Our target is a DUF1918 domain-containing protein from Streptomycetaceae, and the sequence may represent just one domain of it: MYREGDYVEPVDEKVRAVRHPGQILMAQPLPTGLRLTVQPFDGGLMWAMPSDSVRRAQPPPTPNP

The site lay across several strands and their neighboring loops. The strands offered the hydrophobic L25, M26 and W47 among polar residues such as R35 and Q39, while the loops supplied E4 and the stretch from G43 to M46.

The binder was a 124-residue nanobody, numbered here straight along the chain, with no antibody scheme. It began as: EVQLLESGGGEVQPGGSLRLSCAASGFTISNYYMSWYRQAPGKQREWVSIINNRGSTIYAESVKGRFTISRDNAKNTLYLQMSSLRAEDTAVYYCARITPGRRGRPGNGIKRYWGQGTLVTVKP

Predicted structure:
Amino acid sequence: MYREGDYVEPVDEKVRAVRHPGQILMAQPLPTGLRLTVQPFDGGLMWAMPSDSVRRAQPPPTPNP
Amino acid sequence: EVQLLESGGGEVQPGGSLRLSCAASGFTISNYYMSWYRQAPGKQREWVSIINNRGSTIYAESVKGRFTISRDNAKNTLYLQMSSLRAEDTAVYYCARITPGRRGRPGNGIKRYWGQGTLVTVKP
Repeated sequence: MYREGDYVEPVDEKVRAVRHPGQILMAQPLPTGLRLTVQPFDGGLMWAMPSDSVRRAQPPPTPNP
Repeated sequence: EVQLLESGGGEVQPGGSLRLSCAASGFTISNYYMSWYRQAPGKQREWVSIINNRGSTIYAESVKGRFTISRDNAKNTLYLQMSSLRAEDTAVYYCARITPGRRGRPGNGIKRYWGQGTLVTVKP
């Protein structure tokens, strides 16, 4: 189950070329799932997709304190 | 010191328009993600729209095409232009400053600083 703060990317390779991996800012209920609003790690344009069209993405590298 | 003050709410007929304002103080609005939420009587607060620090916008499906989020950096003010208003849009509308989770780590939640809200009533 996805929640705010999780890292995701589109499942579809062609969509991933435009909608880059990022962090979920908003997860809104739909009748059959969630609509996820995502801020890409690269600082680019936000995108929104149904939860069944995304998969978990690798987190960015953890900085050393 | 951080304050968000909403204004512009009121009564409007169905199909009408309103512009909400959110005056920010204690921080520079263009350095943050900013958002509108709303809460109808007896319901949970729901997200309406977000604008990121680069000006990218996303809307909830229920308002897409009818509402426009924007900001005026010189006035340090966030706006929500609402049009084609319906009875279901009746709610207290809240401005929020959004801070993303730290460094992309899972489980670090999204932080929100809330305004006090402004009431929008769409009458039959």

Its CDR2 lay around target M46, its framework covered target M26, and its CDR3 reached target E4 and Y7. The structures were computed, so please take every binding effect as a prediction, with nothing measured. Each trial was built on the best design so far, which I'll call the baseline.

## Trial 1: N52W/R112H

N52W/R112H was predicted to make a far looser binder than the baseline. Binder N52 had hydrogen-bonded to target Q39 and rested against M46, while binder R112 had formed a salt bridge with target E4. The variant had no reliable pose. Tryptophan's bulk or histidine's mostly neutral side chain could have been responsible.

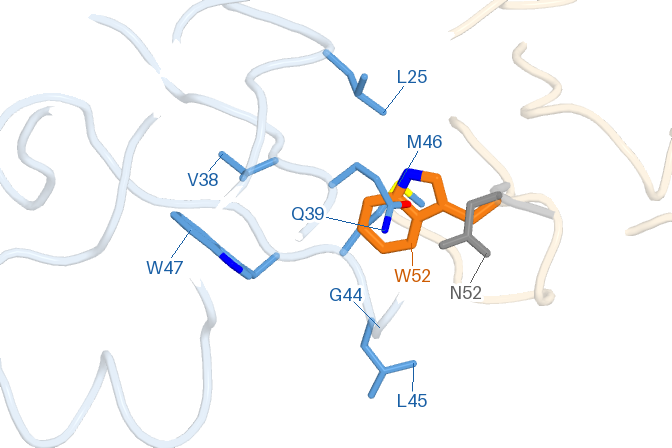
N52W laid onto the earlier pose near target Q39 and M46, with the old side chain gray, the new one orange and target residues blue. In every panel, a dashed line is a polar contact in that particular model; the text goes by what most predictions agree on, which may be fewer bonds.

## Trial 2: R54H/R112N

For R54H/R112N, the predicted outcome was a large loss of affinity. Binder R54 had donated a hydrogen bond to the backbone of target G43, and binder R112 had paired with target E4. The shorter replacements may have missed those partners, but the variant could not be placed with confidence.

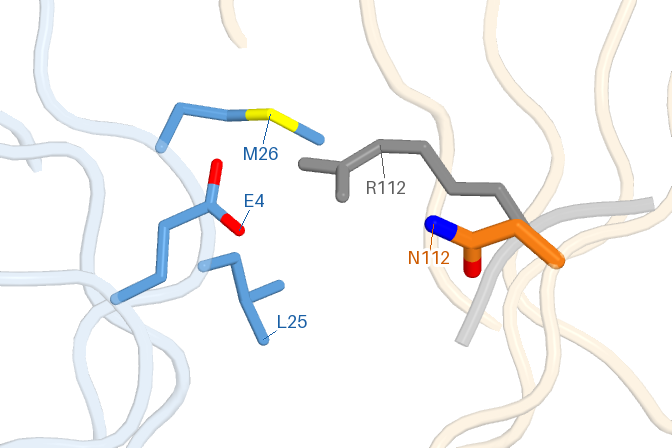
R112N overlaid on the earlier pose, beside target E4, L25 and M26.

## Trial 3: G107R

G107R, placed in the baseline, shifted predicted binding unfavorably. This CDR3 glycine had no lasting contact. The arginine packed against target R3, G5 and D6 and made a salt bridge with D6, while binder P106 lost its contact with target Y7. Perhaps that loss, and repulsion from target R3, outweighed the new bridge.

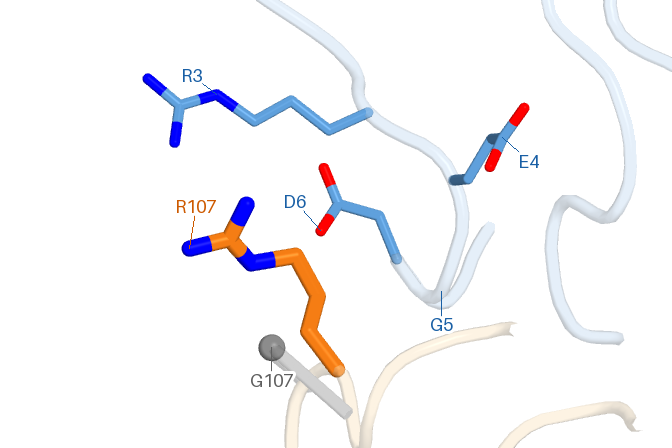
G107R with target R3, E4, G5 and D6.

## Trial 4: P106R/G107R

The computed call for P106R/G107R was a gain in binding. Binder P106 had rested on target Y7, yet R106 found no steady partner, and binder R107 merely sat near the like charge of target R3. These contacts don't explain the gain. Since G107R alone had fared worse, replacing the proline apparently mattered, possibly by freeing the loop. Both swaps entered the baseline.

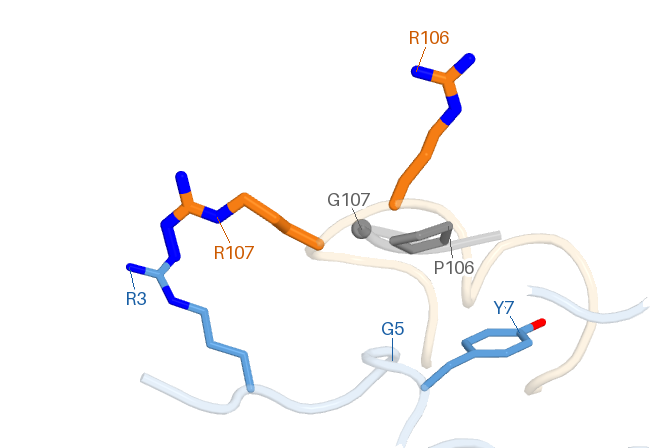
P106R/G107R with target R3, G5 and Y7.

## Trial 5: R54I

The modeled grip of the R54I variant tightened. In the baseline, this CDR2 arginine only grazed target G43. Isoleucine packed against target G44, and binder N52 gained a hydrogen bond to that glycine's backbone. Glycine leaves its backbone accessible, so a compact hydrophobic side chain may have settled there better than a long, charged one. R54I was carried forward.

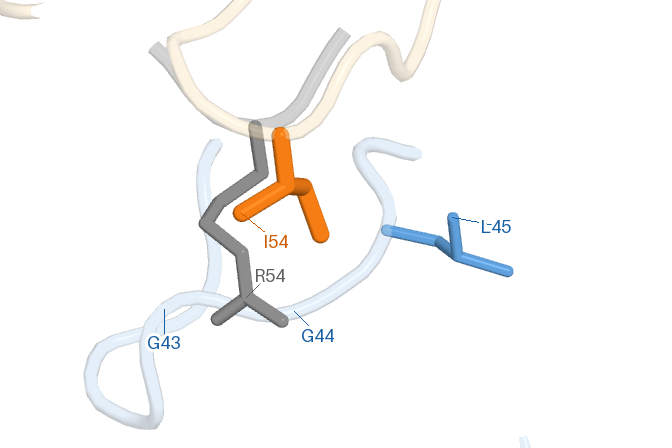
R54I beside target G43, G44 and L45.

## Trial 6: I58A/I110V

I58A/I110V was expected to give a much looser binder. Binder I58 in CDR2 had packed against target T37, M46 and W47, and binder I110 in CDR3 against target E4, G5 and L25. No dependable pose emerged. Trimming both side chains probably left gaps, though I can't tell you which mattered more.

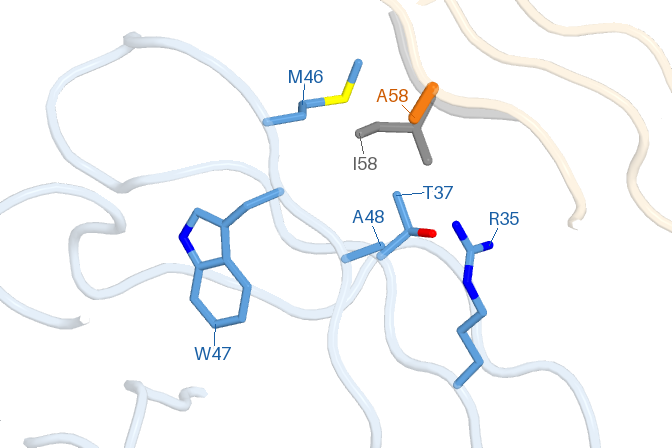
I58A set on the earlier pose, near target T37, M46 and W47.

## Trial 7: S56T/I58T

With S56T/I58T, the prediction was a steep drop in affinity. Binder S56 had touched target L45 and hydrogen-bonded to the M46 backbone, right beside the patch under binder I58. The new pose was uncertain. Threonine may have crowded position 56 with its extra methyl, or offered too little hydrophobic surface at 58.

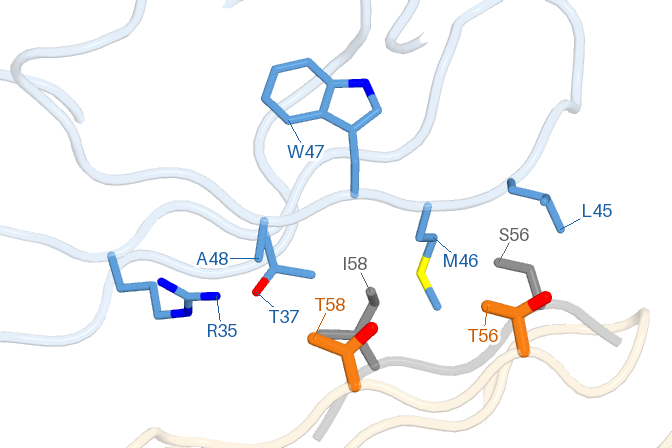
S56T/I58T with target T37, L45, M46 and W47.

## Trial 8: R103I/I110R

Putting R103I/I110R into the baseline moved computed binding sharply for the worse. Binder R103 had lain against target Y7 and P59, with a hydrogen bond from its backbone to Y7. No trustworthy pose remained. Losing that arginine's reach may have hurt, as may putting a charge where binder I110 had covered target L25.

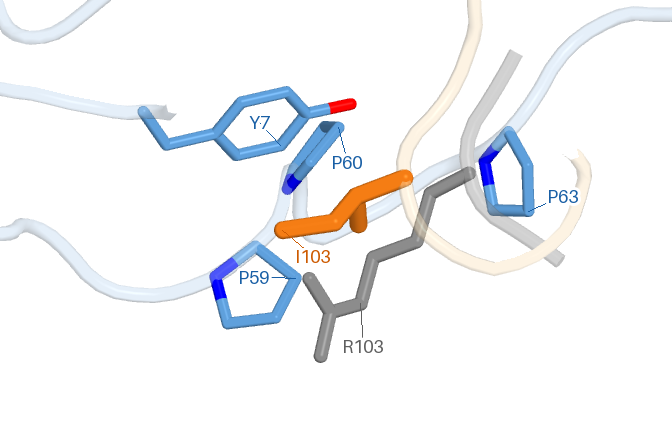
R103I with target Y7, P59, P60 and P63.

## Trial 9: I51W/R103W

The predicted verdict on I51W/R103W was a large loss of binding. Binder I51 had only brushed target M46, whereas binder R103 had engaged target Y7 and P59. Two bulky rings might have distorted CDR2 or CDR3, but without a credible pose that remained a guess.

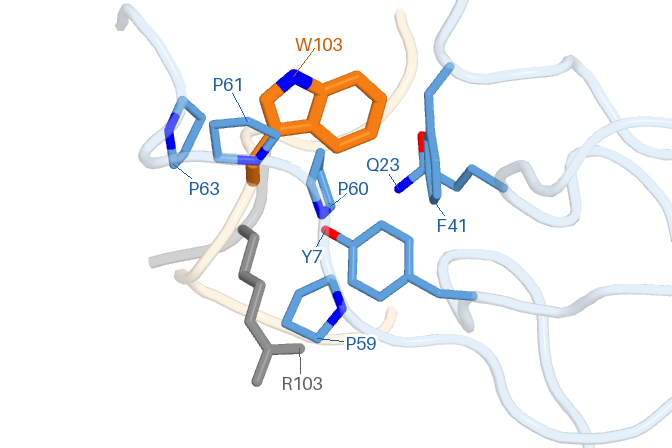
R103W superimposed on the earlier pose, near target Y7, F41 and P59.

## Trial 10: N52W/R102E

The computed hold of N52W/R102E loosened greatly. Binder N52 had been hydrogen-bonding to both target Q39 and G44, while binder R102 had scarcely reached target Y7 and N64. As in the first trial, a variant carrying W52 had no convincing pose. That suggested a poor fit there, although the charge reversal at 102 could have contributed.

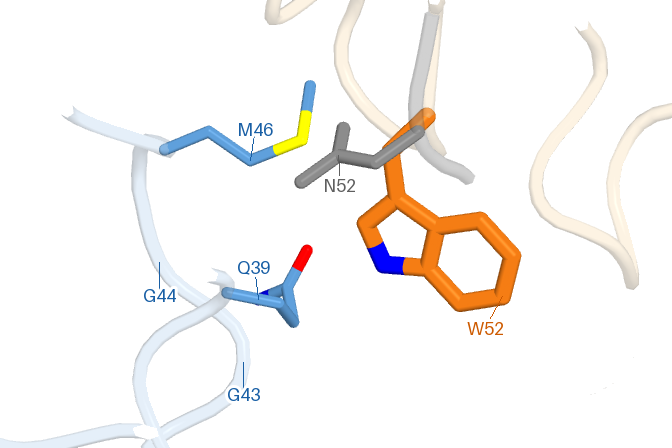
N52W laid onto the earlier pose, among target Q39, G43, G44 and M46.

## Trial 11: N52I/I54M

N52I/I54M was modeled as a far weaker binder. Isoleucine's side chain cannot make the hydrogen bonds that binder N52 had made to target Q39 and G44, and flexible methionine might not sit on that glycine as binder I54 had. Either could explain why no clear pose appeared.

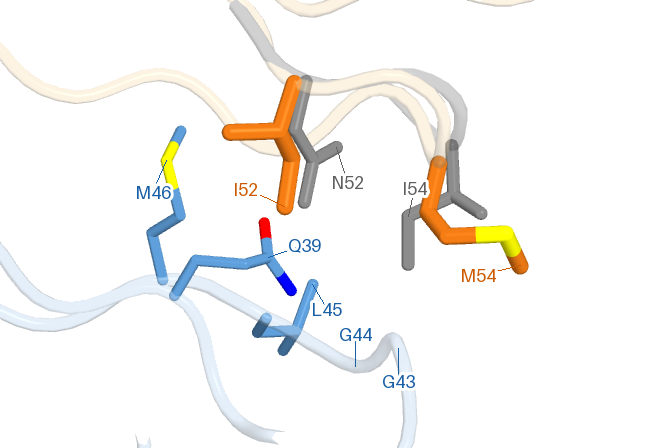
N52I/I54M overlaid on the earlier pose, near target Q39, G44 and M46.

## Trial 12: I54T

For I54T, the expected result was a loss of affinity. Threonine is branched like isoleucine, but smaller and polar. It only skimmed target G43, and both the packing on target G44 and binder N52's hydrogen bond to it disappeared. Notice how this mirrored the fifth trial, again suggesting that isoleucine helped position its neighbor.

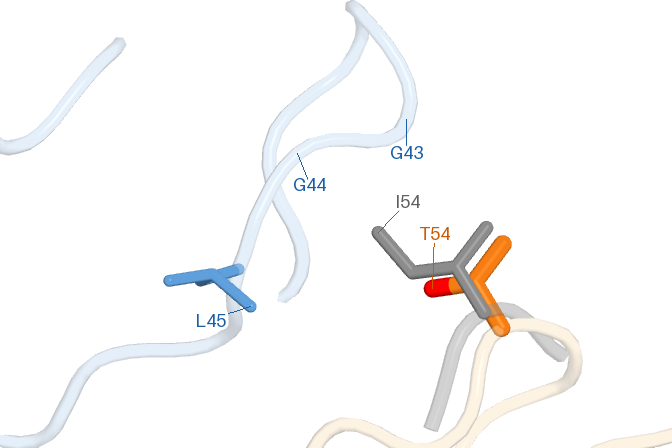
I54T beside target G43, G44 and L45.

## Trial 13: I54N/I110L

I54N/I110L, added to the baseline, pushed predicted binding far down. Binder N54 hydrogen-bonded to the backbone of target G43 instead of packing on G44, and binder L110 kept target E4 and L25 but missed G5. Binder N52 also lost its bond to target G44, and binder R103 its packing on target Y7. One new hydrogen bond apparently could not repay all that.

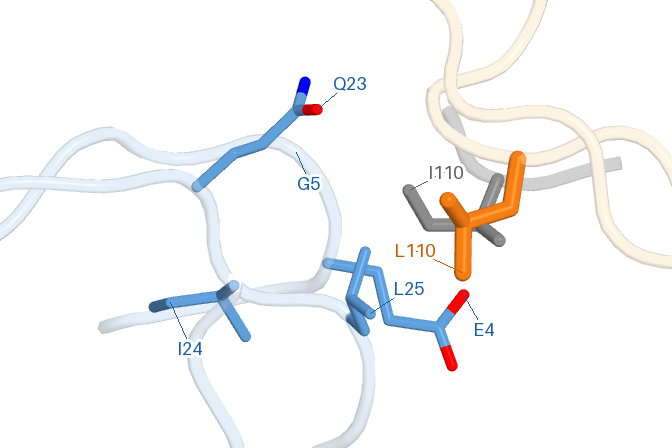
I110L with target E4, G5 and L25.

## Trial 14: S56T/R103K

The modeled binding call for S56T/R103K was a heavy loss. Both swaps look conservative, yet the variant had no reliable placement. Threonine may have disturbed the fit of binder S56 against target L45 and M46, or lysine, lacking arginine's flat tip, may have lain less well on target Y7 and P59.

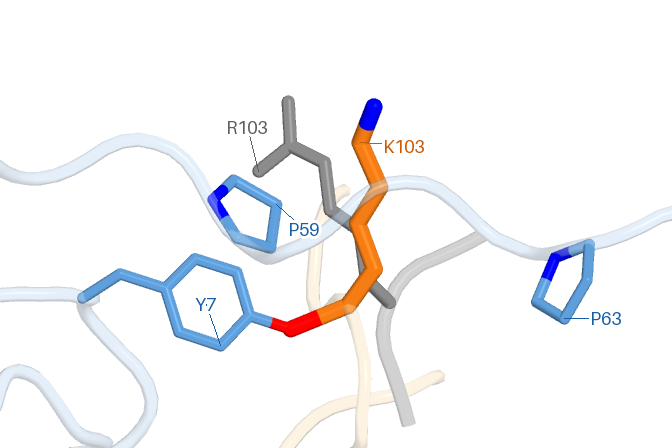
R103K with target Y7, P59 and P63.

## Trial 15: I58L/R103Y

The predicted grip of I58L/R103Y slackened. Binder Y103 spread over target Y7, F41, P59 and P60, and its backbone hydrogen-bonded to target T62 in place of Y7. But binder L58 kept only target M46 and W47, losing T37, and binder Y37 came away from target M26. My reading is that extra contact at the rim did not offset poorer packing at the center.

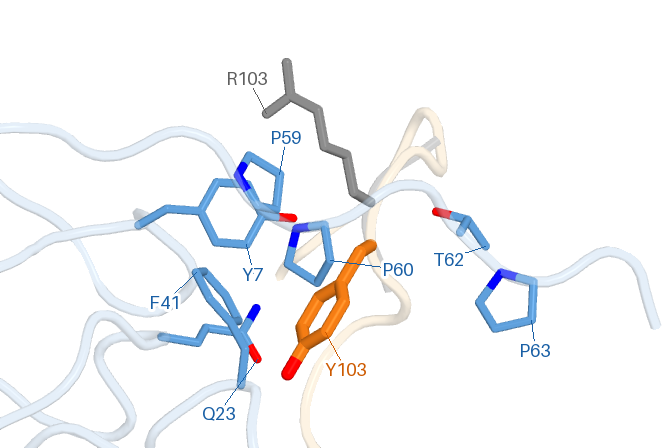
R103Y among target Y7, F41, P59, P60 and T62.

## Trial 16: I58S/I110V

I58S/I110V was predicted to bind far more loosely than the baseline. Small, polar serine probably could not cover target T37, M46 and W47 as binder I58 had, and the pose was unresolved. As in the sixth trial, however, I110V shortened the side chain facing target L25, so the two effects stayed entangled.

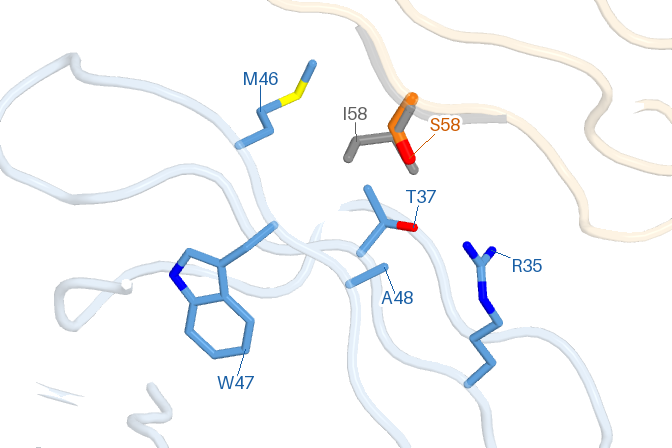
I58S placed on the earlier pose, near target T37, M46 and W47.

## Trial 17: G101R/N108A

For G101R/N108A, the computed outcome was a gain of affinity. Binder position 101 kept its backbone hydrogen bond to target Q23. Binder N108 had hardly touched target G5 and Q23, whereas alanine nestled against G5 and Y7. Binder R102 gained packing on target Q23 and F41, while binder R103 stopped packing on target Y7. CDR3 seemed to have settled into a closer fit, though neither swap could take sole credit. Both joined the baseline.

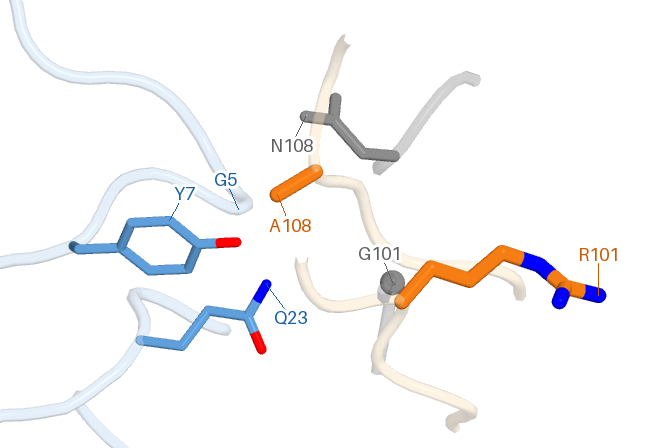
G101R/N108A with target G5, Y7 and Q23.

## Trial 18: I54K/A108D

In that baseline, I54K/A108D shifted modeled binding unfavorably. At binder 54, lysine traded packing on target G44 for a hydrogen bond to the G43 backbone, and binder D108 let go of target G5 and Y7. Binder R101 gained contacts with target G5, but binder R102 left target Q23 and F41. Charged side chains, which prefer water, may have suited these close contacts poorly.

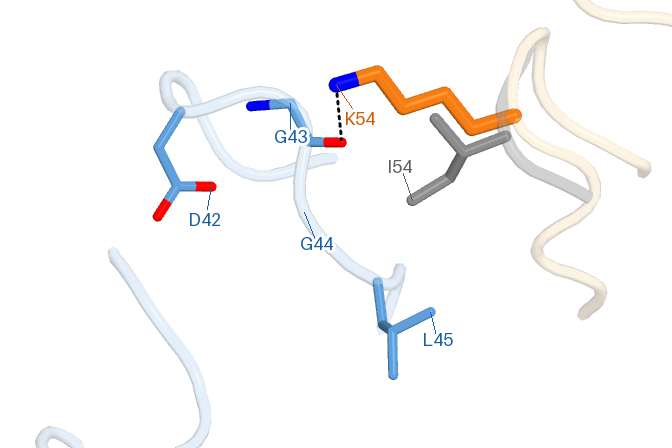
I54K beside target D42, G43, G44 and L45.

## Trial 19: I50V/S56W

The expected hold of I50V/S56W weakened greatly. Binder I50 had leaned on target M46, and binder S56 had hydrogen-bonded to its backbone. With no firm pose to inspect, I can only infer that valine left a gap or that tryptophan was too large for serine's place.

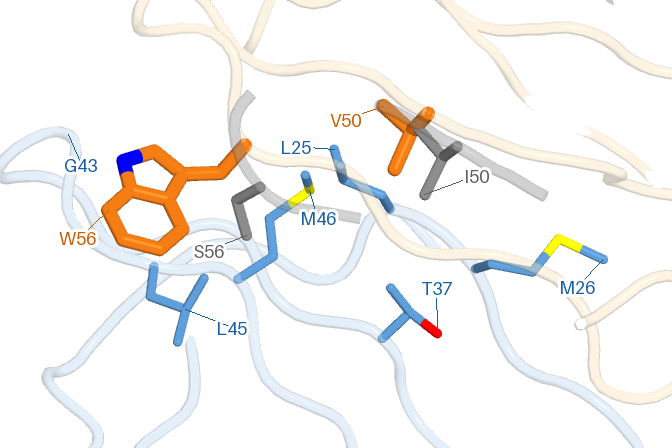
I50V/S56W laid onto the earlier pose, near target M26, L45 and M46.

## The resulting design

The best design came from trial 17, carried R54I/G101R/P106R/G107R/N108A, and had a confidently modeled interface. It was predicted to bind far better than the start, and its sequence was: EVQLLESGGGEVQPGGSLRLSCAASGFTISNYYMSWYRQAPGKQREWVSIINNIGSTIYAESVKGRFTISRDNAKNTLYLQMSSLRAEDTAVYYCARITPRRRGRRRAGIKRYWGQGTLVTVKP

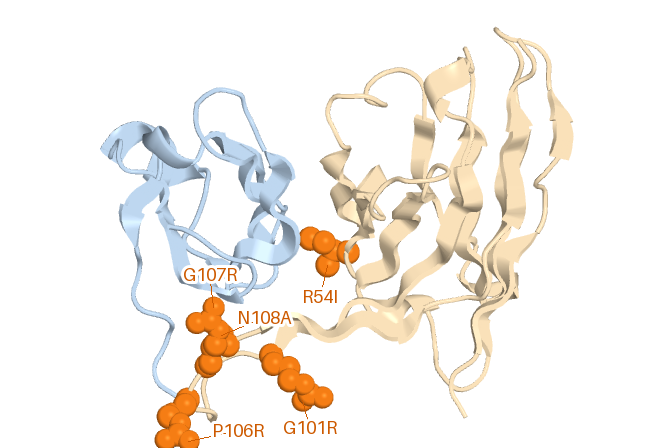
The whole final complex, with the target pale blue, the binder pale orange and side chains that differ from the start as orange spheres.

So what did this target want? The predictions favored hydrophobic cover at the center: binder Y33 and I110 on target L25, binder Y37, W47 and I98 on target M26, and binder I50 and I58 on target M46. Salt bridges ran from binder E61 to target R35 and from binder R112 to target E4. Several of these positions were never varied, so their roles rested on modeled contacts alone.

Along the target's G43 to M46 loop, the predictions favored small hydrogen-bonding side chains at binder 52 and 56, with isoleucine at 54, the preference best supported by single swaps. In CDR3, they favored arginines at 106 and 107 together, and alanine at 108 alongside arginine at 101.

They disfavored variants with bulk at binder 52 or 56, polar or charged residues at 54, aspartate at 108, or replacements for I58, R103, I110 or R112, though most of that evidence came from paired swaps. A new hydrogen bond or salt bridge was no promise of better predicted binding when existing packing was lost along the way.